Scientist: The target is a UPAR/Ly6 domain of the urokinase plasminogen activator surface receptor from Chlorocebus aethiops: LRCMQCKSNGDCRVEECALGQDLCRTTIVRMWEEGEELELVEKSCTHSEKTNRTMSYRTGLKITSLTEVVCGLDLCNQGNSGRAVTFSRSRY

The starting design is an antibody Fv: VH: EVQLVQSGAEVKKPGSSVKVSCKASGYLFTSHFIHWVRQAPGQGLEWIGEILPFVSYANYNQKFKDRATLTVDKSTSTAYMELSSLRSEDTAVYYCARLEFDEDSDNLQNIWGQGTLVTVSS VL: DIQMTQSPSSVSASVGDRVTITCKASQGISNSLAWYQQKPGKSPKLLIYAADKLASGVPSRFSDSGSGTDFTLTISSLQPEDFATYFCQQYLSKPWTFGGGTKVEIK

Predicted starting complex, target first:
Amino acid sequence: LRCMQCKSNGDCRVEECALGQDLCRTTIVRMWEEGEELELVEKSCTHSEKTNRTMSYRTGLKITSLTEVVCGLDLCNQGNSGRAVTFSRSRY
Amino acid sequence: EVQLVQSGAEVKKPGSSVKVSCKASGYLFTSHFIHWVRQAPGQGLEWIGEILPFVSYANYNQKFKDRATLTVDKSTSTAYMELSSLRSEDTAVYYCARLEFDEDSDNLQNIWGQGTLVTVSS
Amino acid sequence: DIQMTQSPSSVSASVGDRVTITCKASQGISNSLAWYQQKPGKSPKLLIYAADKLASGVPSRFSDSGSGTDFTLTISSLQPEDFATYFCQQYLSKPWTFGGGTKVEIK
């Protein structure tokens, strides 16, 4: 299985997965704090037992959302951004 | 049971560096911030910074930005705090902690490591 | 940075006494305030968060009143296990900051 391997700065390469890594992941963190938004995206090979998950929590005015999506086809985690972006602050 | 277990006490000379480890267990390591806080002898607490292992995001108190480095090793569920250019005033107990105050969630955790005494002396 | 000013620095009290400890923020922090108890050689223990919510397992003799900038921790009837140092913390904005502590001692 091949997956995209992306760091949060947007640097990507193709990764050949190790034995026991039968899924590709895309991991997204969104943070809202004082009118600022930050999105960080990472991608890699991951364990075959991983499943999709989403959670969020708040500490003070900071809201943090964690999302992980997995897929099982060659290079299936292509196409989403692999880097942090700043987006609208209207949602706080 | 959620636990944070820190490395042992260290004695350092001025100008050197220290790296304190914090091994997490009993929860999903990547999904929660680890905070680093220090306490000088007989004094209050000082927040150094935070790291989210999910994407290796770190955020620092400006006071420590030039000397502190927070890292994680996801494969061992271990967080690290490195402080460089040590001075005598850096003598303190250093804590790692999972500090969550979300009043709208059942996922409220406030768990501290046992602390690591770092002594900086000539 | 939001400064947290805590008073008094120490209190001498007897078992059964009502003890109050104040914490003042240099600017508004809404309800983003926590209180900790720390015994010698131990890590801090969370007592109160969101200004008025008791952490799990904390006795009801602990309470907080106030909002915005002025907060008061009250121990309604001091017990032997309550002799410790107490800290407030704001968690509205980074860097998170703590009060200087109040040591509660046996009279």

How does it sit?

Colleague: The model cannot place it reliably. Every structure and binding effect here is computed rather than measured. H: and L: mark the binder's heavy and light chains, target residues have no prefix, and each chain is numbered sequentially.

Scientist: Tell me whether H:Thr30 to Tyr, in CDR-H1, affects binding.

Colleague: It seems to: predicted binding weakens. Neither version has a trustworthy pose, so contacts cannot say why.

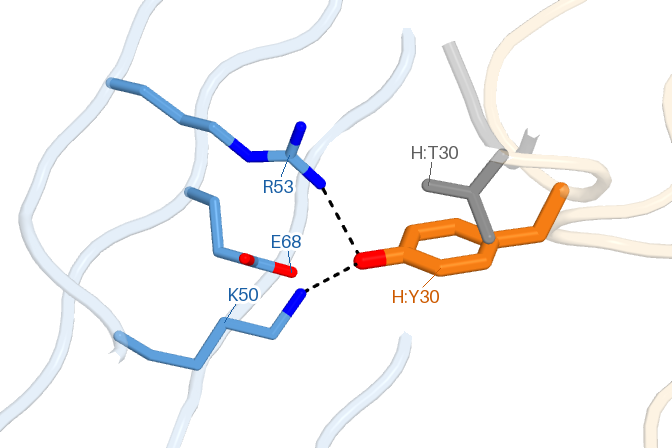
H:Thr30 to Tyr, old side chain gray and new orange, with target Lys50, Arg53 and Glu68 in blue. Dashes in these pictures mark polar contacts in a single prediction; only those that persist from model to model count as bonds in the text.

Scientist: Could you help me understand how H:Leu52 to Met, in CDR-H2, affects recognition?

Colleague: Predicted recognition suffers. The placement is still too uncertain to explain this, and the starting design stays.

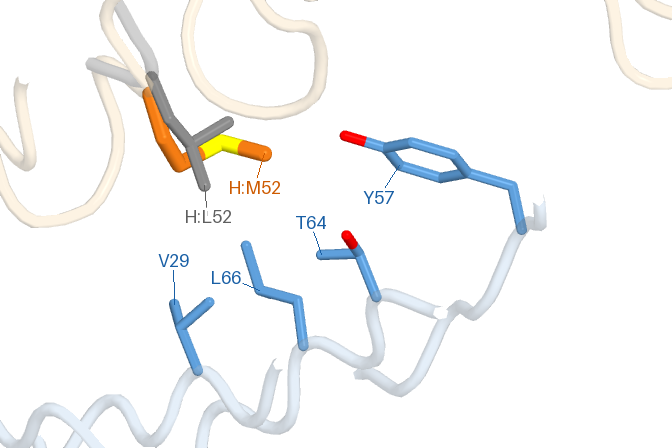
H:Leu52 to Met, with target Val29, Tyr57, Thr64 and Leu66.

Scientist: Which direction does binding move with H:Phe54 to Val, in the same loop?

Colleague: Sharply upward, in the prediction. The binder now has a credible pose, with H:Val54 against Thr27 on a target strand. A compact side chain probably fits where the ring was too bulky. This mutant becomes the best design so far.

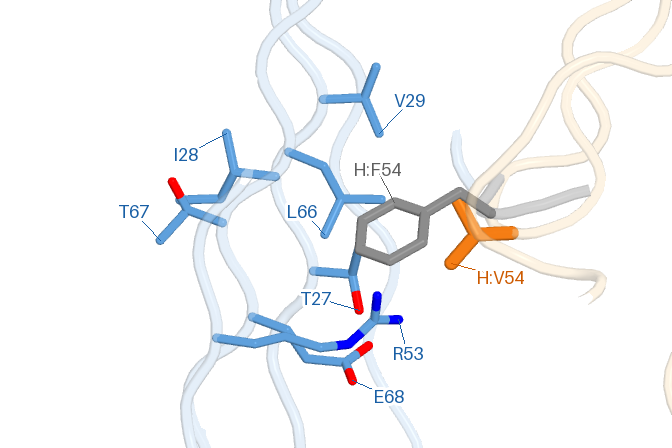
H:Phe54 to Val, with target Thr27, Val29 and Leu66.

Scientist: On that background, does H:Glu103 to Thr, in CDR-H3, affect binding?

Colleague: It doesn't appear to in the model. Glutamate only grazes Arg58, whereas threonine hydrogen-bonds to the Ser56 backbone and rests on Tyr57. These and other added contacts bring no clear benefit, so glutamate stays.

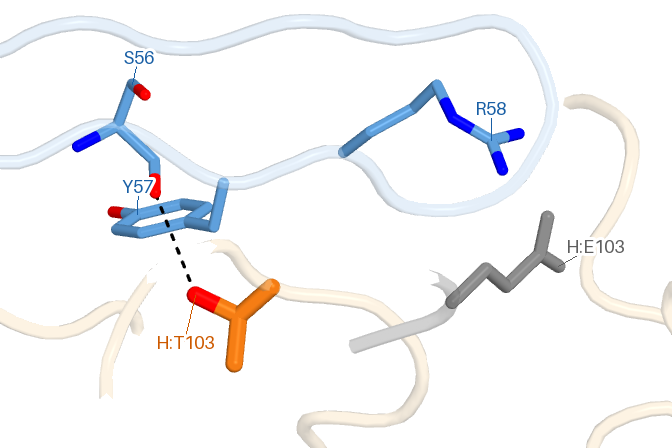
H:Glu103 to Thr, the old binder overlaid on the new pose, with target Ser56, Tyr57 and Arg58.

Scientist: What does H:Leu28 to Asp, in CDR-H1, do for recognition?

Colleague: Predicted recognition improves. Leucine lies against Arg53, while aspartate forms a salt bridge with it, which likely suits that positive residue better. Nearby, H:Ser31 trades its hydrogen bond to Arg53 for contact with Met55. The swap is kept.

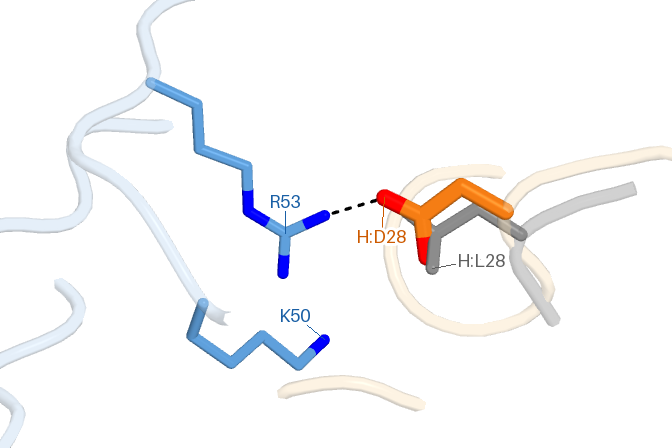
H:Leu28 to Asp, with target Lys50 and Arg53.

Scientist: Which way does binding go with H:Thr30 to Asp?

Colleague: Upward, as computed. Threonine's hydrogen bond to Arg53 gives way to a salt bridge with Arg25, and H:Ser31 returns from Met55 to Arg53. This basic patch seems to welcome a second carboxylate, although H:Asp28 now sits near the similarly charged Glu68. This swap also carries forward.

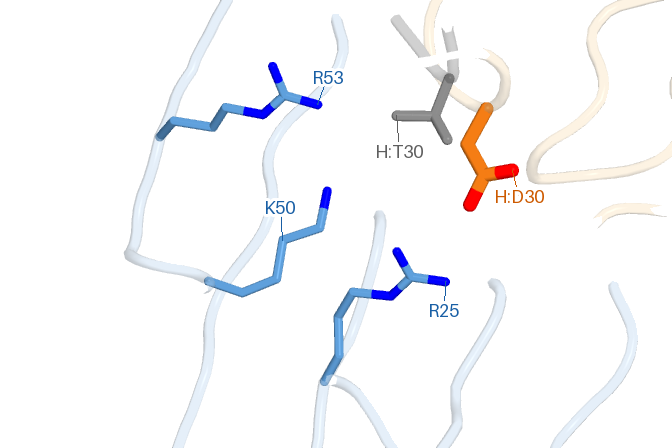
H:Thr30 to Asp, with target Arg25, Lys50 and Arg53.

Scientist: Tell me whether H:Val54 to Lys changes binding.

Colleague: It seems to: modelled binding weakens greatly. Valine nestles against Thr27 and Glu42. Lysine touches Thr27 and Leu66 and pairs with Glu68, but brings positive charge beside Arg25 and Arg53. The salt bridges from H:Asp28 to Lys50 and H:Asp30 to Arg25 disappear. Repulsion and extra length plausibly outweigh the new pairing, and valine stays.

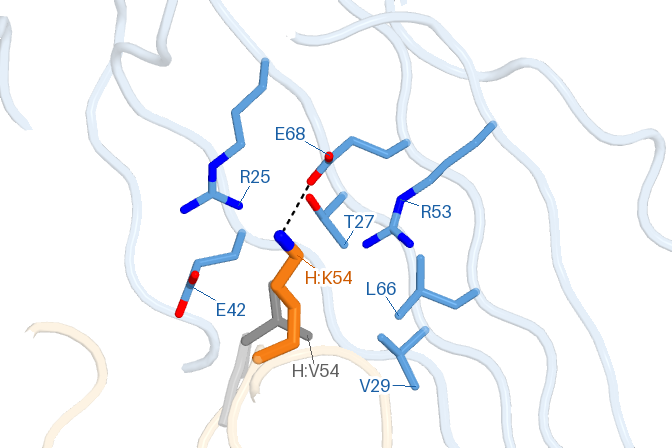
H:Val54 to Lys, with target Arg25, Thr27, Arg53 and Glu68.

Scientist: I wonder how H:Ser31 to Phe, in CDR-H1, affects recognition.

Colleague: Recognition is predicted to suffer. Serine hydrogen-bonds to Arg53 and, through its backbone, to Tyr57. Phenylalanine instead spreads across Thr27, Arg53, Met55, Leu66 and Glu68, and the bridges to Lys50 and Arg25 are lost. The ring may push the loop out of position, and the swap is dropped.

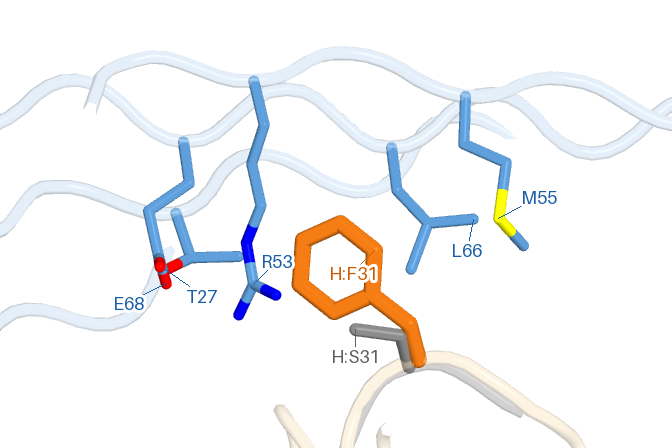
H:Ser31 to Phe, with target Thr27, Arg53, Met55, Leu66 and Glu68.

Scientist: Where does binding move with H:His32 to Met, next door?

Colleague: Downward, the model suggests. Histidine brushes Met55 and Tyr57, and methionine only Tyr57. The cost may be indirect, since H:Asp30 loses its bridge to Arg25 and H:Ser31 its bond to Arg53, while H:Glu50 comes near the negative Glu33. Histidine remains.

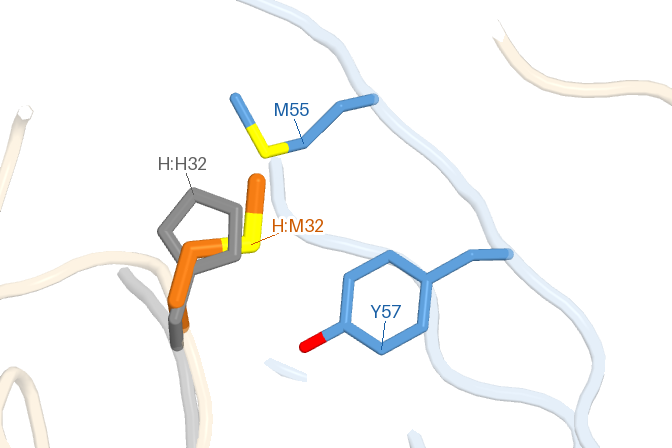
H:His32 to Met, with target Met55 and Tyr57.

Scientist: Does H:Phe33 to Ile, also in CDR-H1, affect binding?

Colleague: It seems to: predicted binding falls steeply. Phenylalanine makes only glancing contact with Met31, Lys62 and Thr64, whereas isoleucine leans on Tyr57. H:Asp30 switches from Arg25 to Lys50, and H:Ser31 loses its bond to Arg53. The ring may help position the loop, and it stays.

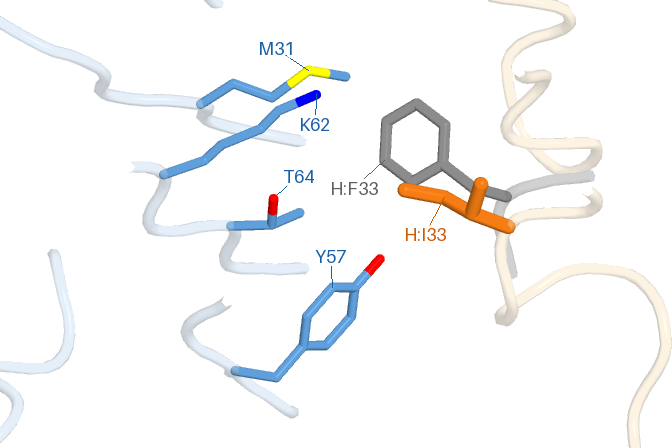
H:Phe33 to Ile, with target Met31, Tyr57, Lys62 and Thr64.

Scientist: Help me understand the effect of H:Asp28 to Tyr on recognition.

Colleague: Computed recognition looks essentially the same. Aspartate bridges to Lys50 and Arg53 but lies near Glu68. Tyrosine rests against all three and hydrogen-bonds to Arg25 and Glu68. Either set of polar contacts apparently serves, and the best design so far keeps aspartate.

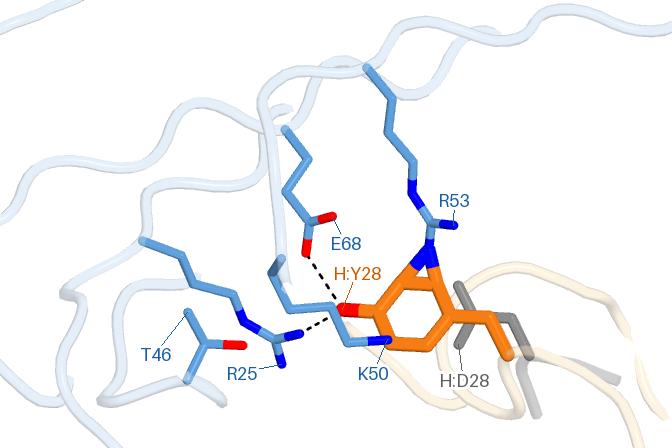
H:Asp28 to Tyr, with target Arg25, Lys50, Arg53 and Glu68.

Scientist: Which direction does binding move with H:Ser31 to Val?

Colleague: Slightly upward, in the prediction. Valine gives up the hydrogen bond to Arg53, keeps the backbone bond to Tyr57 and settles against Met55 and Leu66. It seems small enough to use this hydrophobic patch without the disruption seen with phenylalanine. The swap is kept.

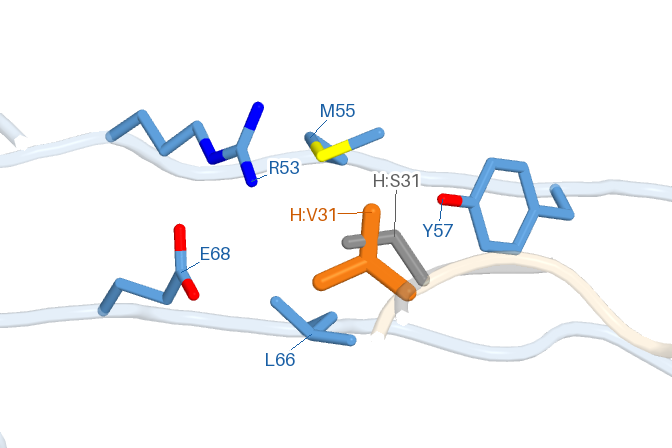
H:Ser31 to Val, with target Arg53, Met55, Tyr57 and Leu66.

Scientist: Tell me whether L:Ser93 to Arg, in CDR-L3, affects binding.

Colleague: It seems to: predicted binding improves a little. Serine hardly reaches Glu34 and Leu61 in the target's loops. Arginine lies against both and forms a salt bridge with Glu34, so length and charge probably both help. It carries forward.

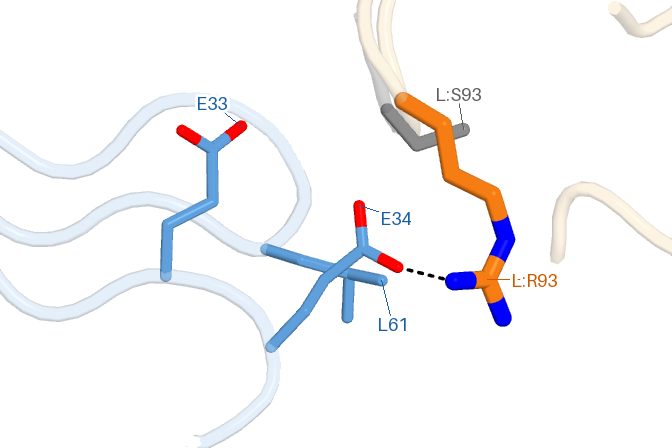
L:Ser93 to Arg, with target Glu33, Glu34 and Leu61.

Scientist: I wonder what H:Asp102 to Gln, in CDR-H3, does to recognition.

Colleague: Modelled recognition is about unchanged. A hydrogen bond to the Arg58 backbone is replaced by contact with Tyr57. H:Asp30 loses its bridge to Arg25 and H:Val31 its backbone bond, while H:Asp28 is no longer close to Glu68 and H:Glu103 meets target Tyr92. These changes may cancel out, and aspartate stays.

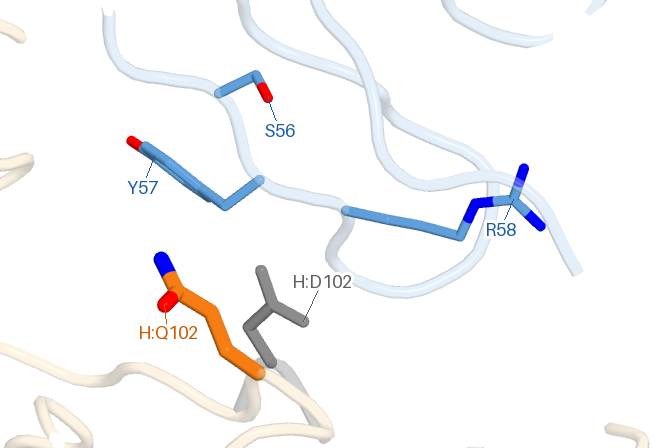
H:Asp102 to Gln, with target Ser56, Tyr57 and Arg58.

Scientist: Which design comes out best overall?

Colleague: The one combining H:Leu28 to Asp, H:Thr30 to Asp, H:Ser31 to Val, H:Phe54 to Val and L:Ser93 to Arg: VH: EVQLVQSGAEVKKPGSSVKVSCKASGYDFDVHFIHWVRQAPGQGLEWIGEILPVVSYANYNQKFKDRATLTVDKSTSTAYMELSSLRSEDTAVYYCARLEFDEDSDNLQNIWGQGTLVTVSS VL: DIQMTQSPSSVSASVGDRVTITCKASQGISNSLAWYQQKPGKSPKLLIYAADKLASGVPSRFSDSGSGTDFTLTISSLQPEDFATYFCQQYLRKPWTFGGGTKVEIK

It is predicted to bind far better than the start, with a confidently modelled interface.

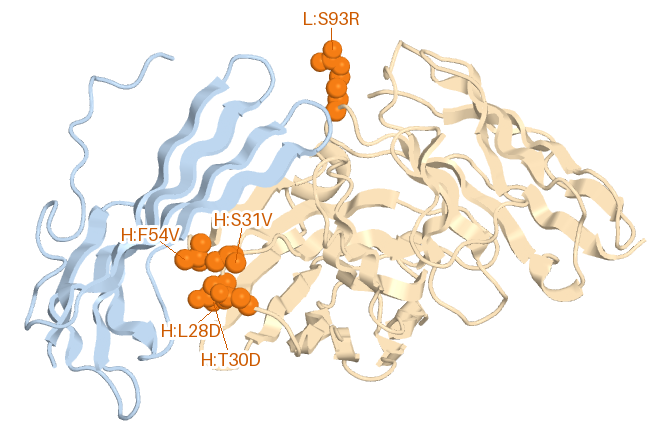
The whole final complex, target pale blue and binder pale orange, with side chains that differ from the start as orange spheres.

Scientist: So what does this target want from a binder?

Colleague: The predictions favor compact hydrophobic side chains against its strands, above all H:Val54 on Thr27 and, more modestly, H:Val31 on Met55 and Leu66. They favor aspartates at H:28 and H:30 facing Arg25, Lys50 and Arg53, though tyrosine serves about equally at H:28. Arginine at L:93, opposite Glu34, adds a little.

They also favor keeping H:His32, H:Leu52 and especially H:Phe33. Further contact comes from H:Val55 and H:Tyr57 around Leu40, and from H:Phe101, L:Tyr91 and L:Trp96 on Thr59, though no mutant tests those. They argue against large rings at H:30, H:31 and H:54, and against lysine at H:54, beside the target's arginines.